# Fitting an antibody Fv to a BrnT family toxin

The site on this BrnT family toxin from Pseudomonadota posed a mixed chemical problem: aromatic and aliphatic side chains lay beside charged ones, so a binder had to cover greasy surface without stranding charges away from water. All structures and rankings here came from computation, and none from measurement.

Target sequence: MKLEWDADKAALNLQKHGISFEDAALVFYDDGRIESYDGREDYGEDRWATIGLAVWSVLYVVYTVREEESIRIISARKAISHEQQQYREANS

Starting Fv: VH: QVQLVQSGAEVKKPGSSVKVSCKASGGTFNDYSISWVRQAPGQGLEYLGWINWDVDIIKYNEKFKGRVTITADKSTSTAYMELSSLRSEDTAVYYCARMPSESDPEGAFDYWGQGTMVTVSS VL: DVVMTQSPLSLPVTLGQPASISCRSSQSFLPILDEYFLYWFQQRPGQSPRRLIYKNKPDGSGVPDRFSGSGSGTDFTLKISRVEAEDVGVYYCMQVLVQTPTFGQGTKLEIK

Folding the sequences together gives this model.
């Protein structure tokens, strides 16, 4: 597994959401994470979302898969209540 | 300044249970999560589990699954660790430690309780 | 489980000399995360553990700048540039990559 991100986007995400991309990357070590395809917008690339546990918190992380199965983190925020509920039910 | 104050030392018989408390002060308990760690005499540190109140998630070290129960009471800012079916090998100092929260994302293991000695003897 | 292996387990050091403690992880840290989730703790005799290294930097709360951490992948090092008498104690590495953190066995630092 390879992880990457744009440093400027990481800094903006930290300012906006209080979540560092380093912390967000922990969701990819969570075997109980819930993954979905984010097909609601056309970003010019396929985007995925995961609800996963990181730094003792449930996060919603948007990413894309690049060449060689590289994961590029796009954004990260705290999961909202129904997303947290989905996570708990899937891991009960 | 966060403080974690634990309950006093206990002497227990094999087969019984012990419940150790950890009271947080100097912040809001709703913003804190708590880890539990133990140390047998002359031995290293061993992780037991953790709880995050914000998302209602508890994780246990698999070695202790079935014997450890971690709970909390938000109204008193107090976390609890209960260990059942005690054996002499469970003789140890039990520590609580702070975990990251929304109000303090840098607060990972920066504050530890004073420790609670649990002695299991026949 | 991620197994953390420390070396040496016992470290006698002369006052004023440098010391190094090694920690090896059974699971590789990704390069972009390098030591970010590798913690170091100090436990002085009779005391609770104390955080020394967090996010590849000394903890600002009374941790002397003679302590530093480094490493990547599976291999990590705690360095003490000049050992002082107050440094006597046991040092632990800990990983927080996965949901169940694990400690190394500890390294007992003694003044010889």

Binder residues carry H: or L: for the heavy or light chain, and unprefixed residues belong to the target. Numbering runs sequentially along each chain. Each candidate was built on the best design so far, the incumbent, and compared with it.

## CDR-L1 and the heavy-chain loops

Candidate 1 introduced L:p.Gln27Tyr in CDR-L1, where the glutamine had only grazed target Tyr29. Predicted binding was far weaker. No reliable pose emerged, so the cause could not be traced to particular contacts.

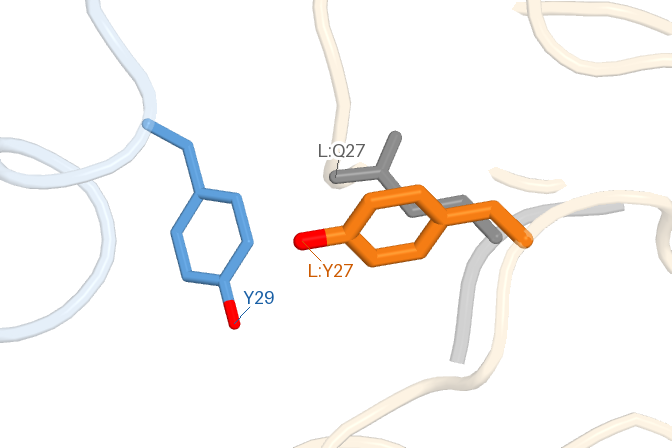
L:p.Gln27Tyr beside target Tyr29, with the old side chain in gray, the new one in orange and the target in blue. These views use one predicted model apiece and draw its polar contacts as dashes; the description keeps to bonds found in a majority of the models.

Candidate 2 combined H:p.Val55Ile/L:p.Leu33Phe/L:p.Tyr36Thr. In CDR-H2, H:Val55 had rested against Val58 and Gln84, its backbone hydrogen-bonded to Arg88. In CDR-L1, L:Leu33 had touched Glu22 and Ala25, and L:Tyr36 had touched Glu22. The ranking was essentially unchanged, and the starting design stayed. The isoleucine added Ser57, the phenylalanine met Ala25, Leu26 and Tyr29, and the threonine had no lasting partner. Elsewhere, H:Ser103 gained a hydrogen bond to Asp23 while H:Glu102 lost its salt bridge to Lys78, so gains and losses may have cancelled.

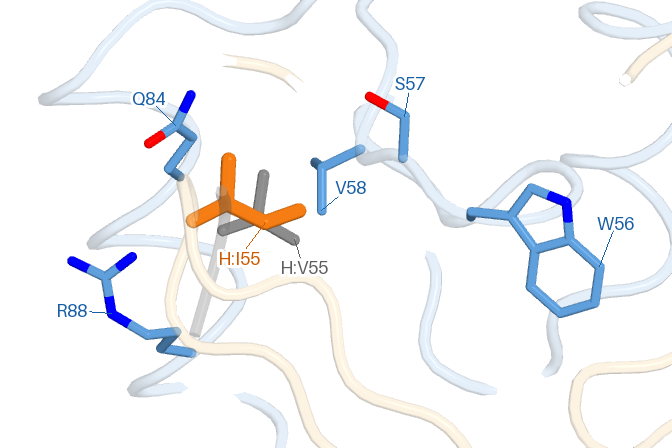
H:p.Val55Ile with target Trp56, Ser57, Val58, Gln84 and Arg88.

Candidate 3 carried H:p.Ser33Ala/H:p.Val55Ile/H:p.Ser101Leu. Neither serine, in CDR-H1 and CDR-H3 respectively, had held a steady contact, while the valine lay against Val58 and Gln84. This design ranked higher and became the incumbent. H:Ala33 and H:Leu101 both settled against Trp56, and the leucine backbone hydrogen-bonded to Ser57, although H:Pro100 gave up its packing against Trp56. H:Ile55 kept the valine's partners. A more nonpolar enclosure for the target's indole ring plausibly helped, but no substitution was tested alone.

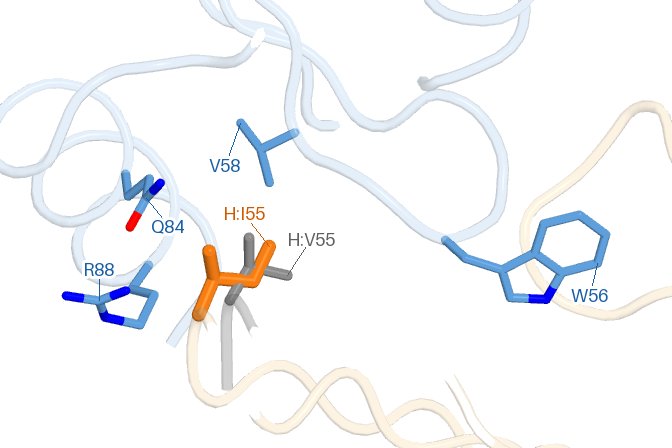
H:p.Val55Ile with target Trp56, Val58, Gln84 and Arg88.

## CDR-L1 and CDR-H3 around the acidic helix

Candidate 4 made L:p.Glu35Ser at a CDR-L1 position with no persistent target partner. The result was a predicted gain, and the serine was carried forward in the new incumbent. It made no steady contact either, so direct interactions did not explain the result. Removing a negative charge from a loop facing Glu22 may have eased longer-range repulsion.

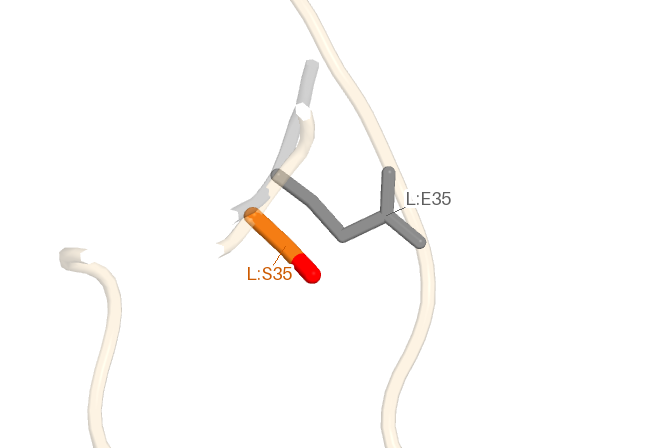
L:p.Glu35Ser, with no target residue near enough to draw.

Candidate 5 tried L:p.Tyr36Val next door, where the tyrosine had leaned on Glu22. It ranked lower. Valine still reached Glu22, and L:Gln99 gained a hydrogen bond to Tyr87. However, the salt bridge from L:Lys55 to Asp23 disappeared, as did the L:Leu30 backbone bond to Tyr29 and the L:Ile32 contact with Leu3. Valine may have unsettled the surrounding loops, though candidate 2 had tolerated threonine here alongside other changes.

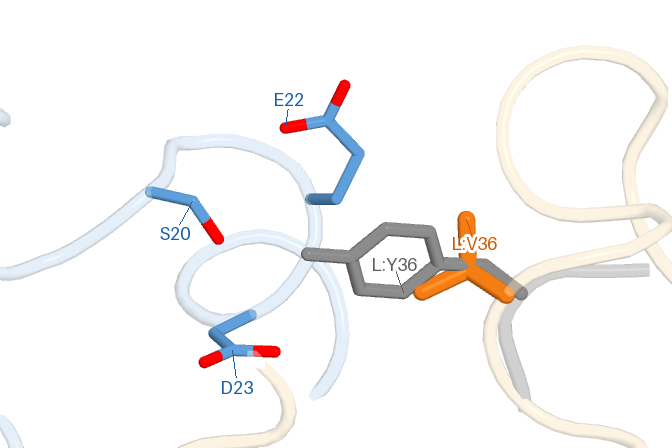
L:p.Tyr36Val near target Ser20, Glu22 and Asp23.

Candidate 6 joined H:p.Glu102Ile/H:p.Phe109Asp/L:p.Leu33Ile. In CDR-H3, H:Glu102 had sat against the similarly charged Asp23 and H:Phe109 had lacked a stable contact, while L:Leu33 had touched Glu22. Predicted binding stayed about level, and the incumbent was kept. H:Ile102 contacted Asp23, Ala54, Ser57 and Leu59, with a backbone hydrogen bond to Ser57. L:Ile33 retained Glu22, H:Asp109 found no partner, and H:Tyr47 and L:Val96 gained contacts with Trp56. Any benefit from relieving repulsion may have been offset by replacing an aromatic ring with a charge at the loop's base.

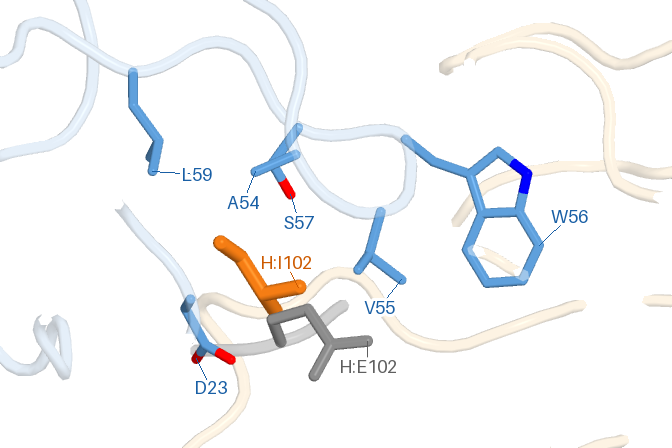
H:p.Glu102Ile among target Asp23, Ala54, Ser57 and Leu59.

Candidate 7 comprised H:p.Met99Phe/L:p.Leu33Ile/L:p.Tyr36Val. The CDR-H3 methionine had lain against Trp56, and both light-chain residues against Glu22. A predicted loss followed. H:Phe99 kept Trp56 and L:Val36 kept Glu22, while L:Ile33 shifted to Ala25. The valine was a reasonable suspect because it had ranked lower alone, but the other substitutions could not be cleared.

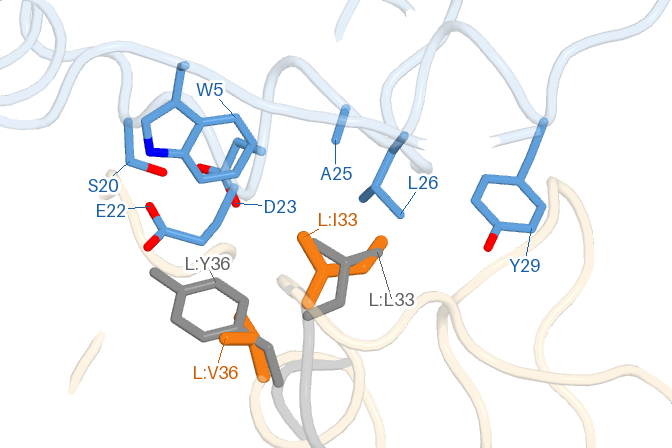
L:p.Leu33Ile/L:p.Tyr36Val facing target Glu22, Asp23, Ala25 and Leu26.

## The nonpolar patches around Trp56 and Tyr29

Candidate 8 brought together H:p.Ala33Tyr/H:p.Glu102Trp/L:p.Gln99Trp. The alanine had touched Trp56, the glutamate Asp23, and the CDR-L3 glutamine Leu53. Predicted binding was weaker. H:Tyr33 still met Trp56 and H:Trp102 reached Asp23 and Ser57, but L:Trp99 made no lasting contact. These bulky rings may have fitted poorly where smaller side chains had sufficed, though their separate effects were unresolved.

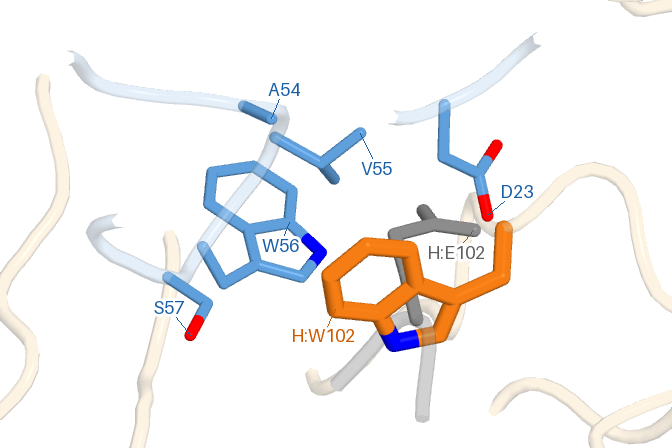
H:p.Glu102Trp near target Asp23, Trp56 and Ser57.

Candidate 9 contained H:p.Ser103Arg/L:p.Phe29Met/L:p.Leu30Phe. H:Ser103 had brushed Gly18 and Lys78, and L:Phe29 had brushed Tyr29. L:Leu30 had nestled among Met1, Leu3 and Tyr29, its backbone hydrogen-bonded to that tyrosine. The candidate ranked below the incumbent. The arginine found no partner, the methionine remained marginal, and L:Phe30 kept only the packing against Tyr29. L:Ile32 also lost Leu3 and Trp5, and H:Ile57 lost Arg88. A flat ring probably suited the target's N-terminal patch less well than branched leucine, although that change was not isolated.

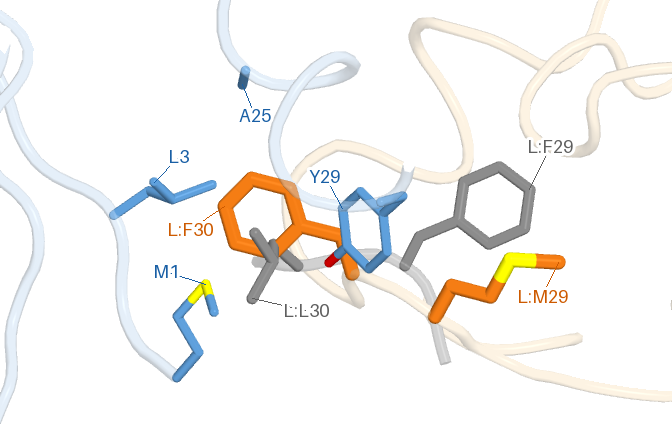
L:p.Phe29Met/L:p.Leu30Phe with target Met1, Leu3, Ala25 and Tyr29.

## Across the light-chain face

Candidate 10 placed L:p.Lys55Val in CDR-L2, where the lysine had formed a salt bridge with Asp23. The predicted loss was large. Valine made no steady contact, and in the other chain H:Ile55 slipped off Val58. A short, neutral side chain offers neither lysine's reach nor its charge, which suggested that a cation facing the acidic helix mattered.

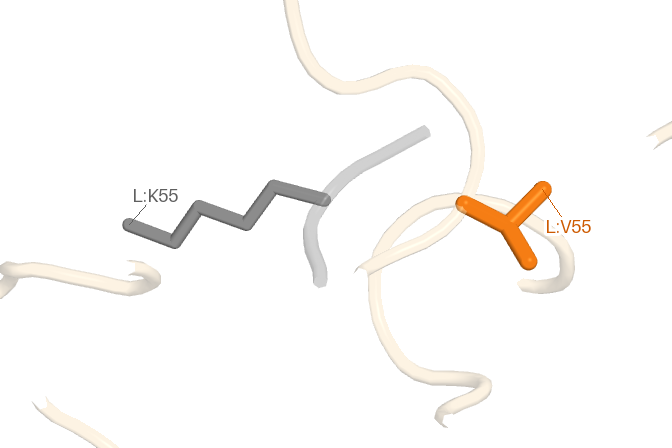
L:p.Lys55Val, with the old binder overlaid on the new pose and no target residue close enough to draw.

Candidate 11 made L:p.Ile32Thr in CDR-L1, where isoleucine had covered Leu3 and Trp5. Predicted binding weakened. Threonine held neither partner. It is branched like isoleucine but shorter and more polar, and so was probably a poorer match for these hydrophobic side chains.

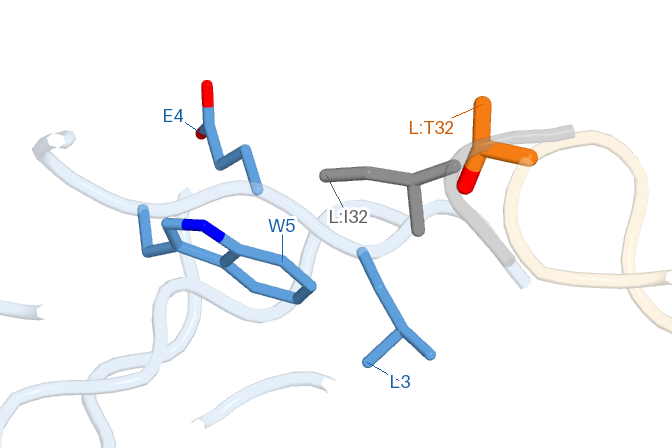
L:p.Ile32Thr beside target Leu3, Glu4 and Trp5.

Candidate 12 introduced L:p.Pro101Met in CDR-L3, where proline had made only glancing contact with Trp56. It ranked far lower. Methionine did press against Trp56, but H:Ile55 lost Val58, H:Ile57 lost Arg88, and L:Leu30 lost its backbone bond to Tyr29. Proline may have maintained a loop shape that seated both chains, or the longer side chain may have nudged the target out of position.

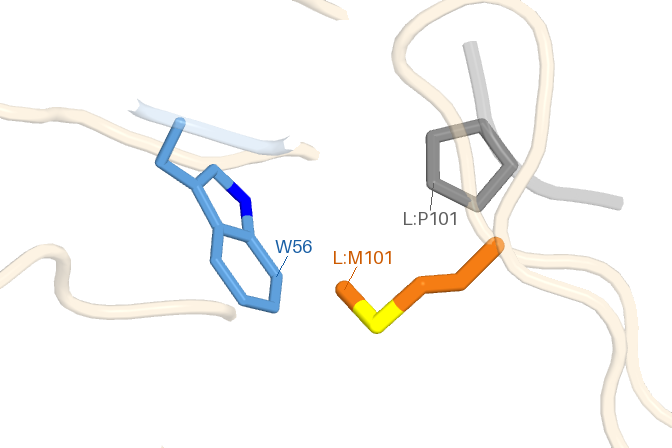
L:p.Pro101Met next to target Trp56.

## Polar contacts and their neighbours

Candidate 13 combined H:p.Asn52Met/H:p.Asp56Glu/L:p.Gln99Arg. In CDR-H2, H:Asn52 had hydrogen-bonded to the Trp56 backbone and H:Asp56 had skimmed Arg88, while L:Gln99 had rested on Leu53. Predicted binding was much weaker. H:Met52 replaced the hydrogen bond with nonpolar contact to Trp56, H:Glu56 had no stable partner, and L:Arg99 merely grazed Asp31. Leaving a target backbone group unpaired could have been costly, as could losing Leu53, but the effects were not separable.

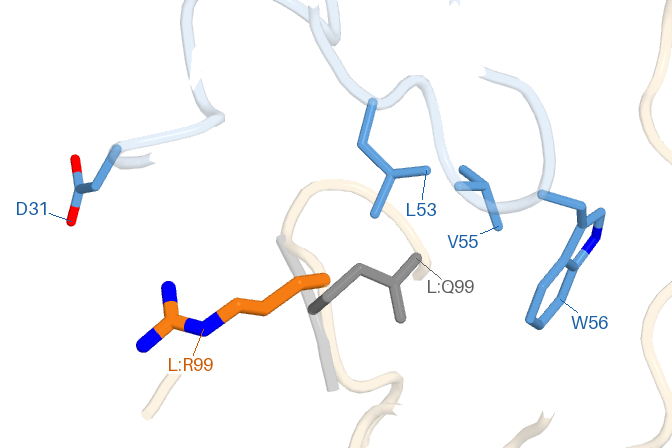
L:p.Gln99Arg with target Asp31, Leu53, Val55 and Trp56.

Candidate 14 tried H:p.Glu102Gln, neutralizing the carboxylate that had lain against Asp23. There was no appreciable change in rank, and the incumbent remained. Glutamine made no persistent contact, and L:Lys55 switched its salt bridge from Asp23 to Glu22. The repulsion may have been mild, or its relief balanced by the lost packing.

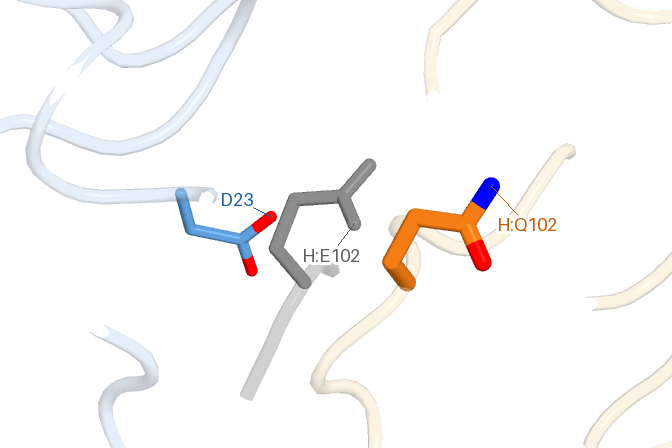
H:p.Glu102Gln near target Asp23, with the old binder overlaid on the new pose.

Candidate 15 carried H:p.Asp56Gly/L:p.Leu30Pro/L:p.Lys55Ser. The aspartate had skimmed Arg88, the leucine had engaged Met1, Leu3 and Tyr29, and the lysine had paired with Asp23. The outcome was a predicted loss. Glycine stayed at the fringe of Arg88, and serine made no steady contact. Proline kept Leu3 and Tyr29 but lost Met1 and the backbone hydrogen bond. Both light-chain changes plausibly contributed, in line with candidates 9 and 10.

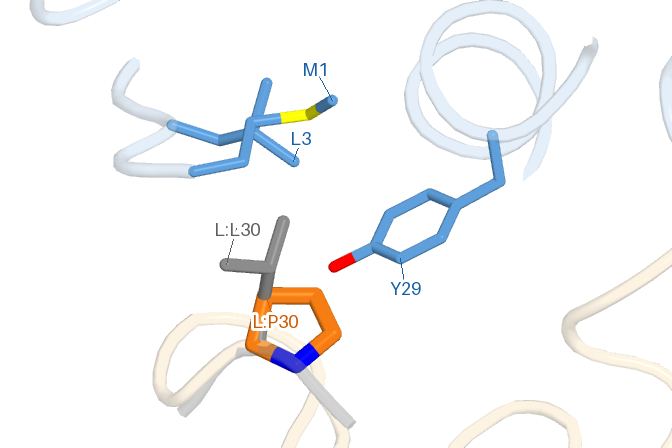
L:p.Leu30Pro with target Met1, Leu3 and Tyr29.

## The whole interface

The best design was candidate 4, which carried H:p.Ser33Ala/H:p.Val55Ile/H:p.Ser101Leu/L:p.Glu35Ser. It ranked higher than the starting Fv, and its interface was predicted with moderate confidence.

Final Fv: VH: QVQLVQSGAEVKKPGSSVKVSCKASGGTFNDYAISWVRQAPGQGLEYLGWINWDIDIIKYNEKFKGRVTITADKSTSTAYMELSSLRSEDTAVYYCARMPLESDPEGAFDYWGQGTMVTVSS VL: DVVMTQSPLSLPVTLGQPASISCRSSQSFLPILDSYFLYWFQQRPGQSPRRLIYKNKPDGSGVPDRFSGSGSGTDFTLKISRVEAEDVGVYYCMQVLVQTPTFGQGTKLEIK

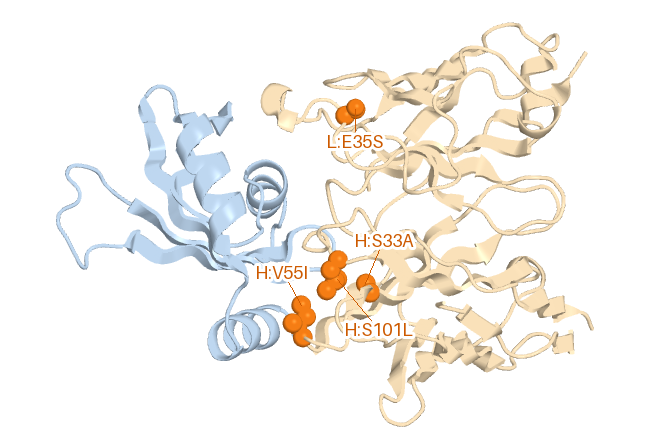
The final complex, with the target in pale blue, the binder in pale orange and the side chains that differ from the start as orange spheres.

The predictions favored a largely nonpolar enclosure for target Trp56, formed by H:Ala33, H:Trp50, H:Met99 and H:Leu101, with H:Asn52 supplying a hydrogen bond to its backbone. Beside it, aliphatic H:Ile55 and H:Ile57 covered Val58, Gln84, Tyr87 and Arg88. On the light chain they favored branched hydrophobic residues at L:30 and L:32 for the patch around Leu3, Trp5 and Tyr29. Near Glu22 and Asp23, they preferred lysine at L:55, tyrosine over valine at L:36, and serine over glutamate at L:35.

The single changes to avoid were removing the L:Lys55 charge, shortening L:Ile32 to a polar residue, and putting larger side chains at L:Gln27 or L:Pro101, both of which were sensitive despite little direct contact. Combinations that added several bulky rings or gave up backbone hydrogen bonds also ranked lower. Extra contacts alone did not ensure stronger predicted binding, which appeared to depend on keeping both chains seated together.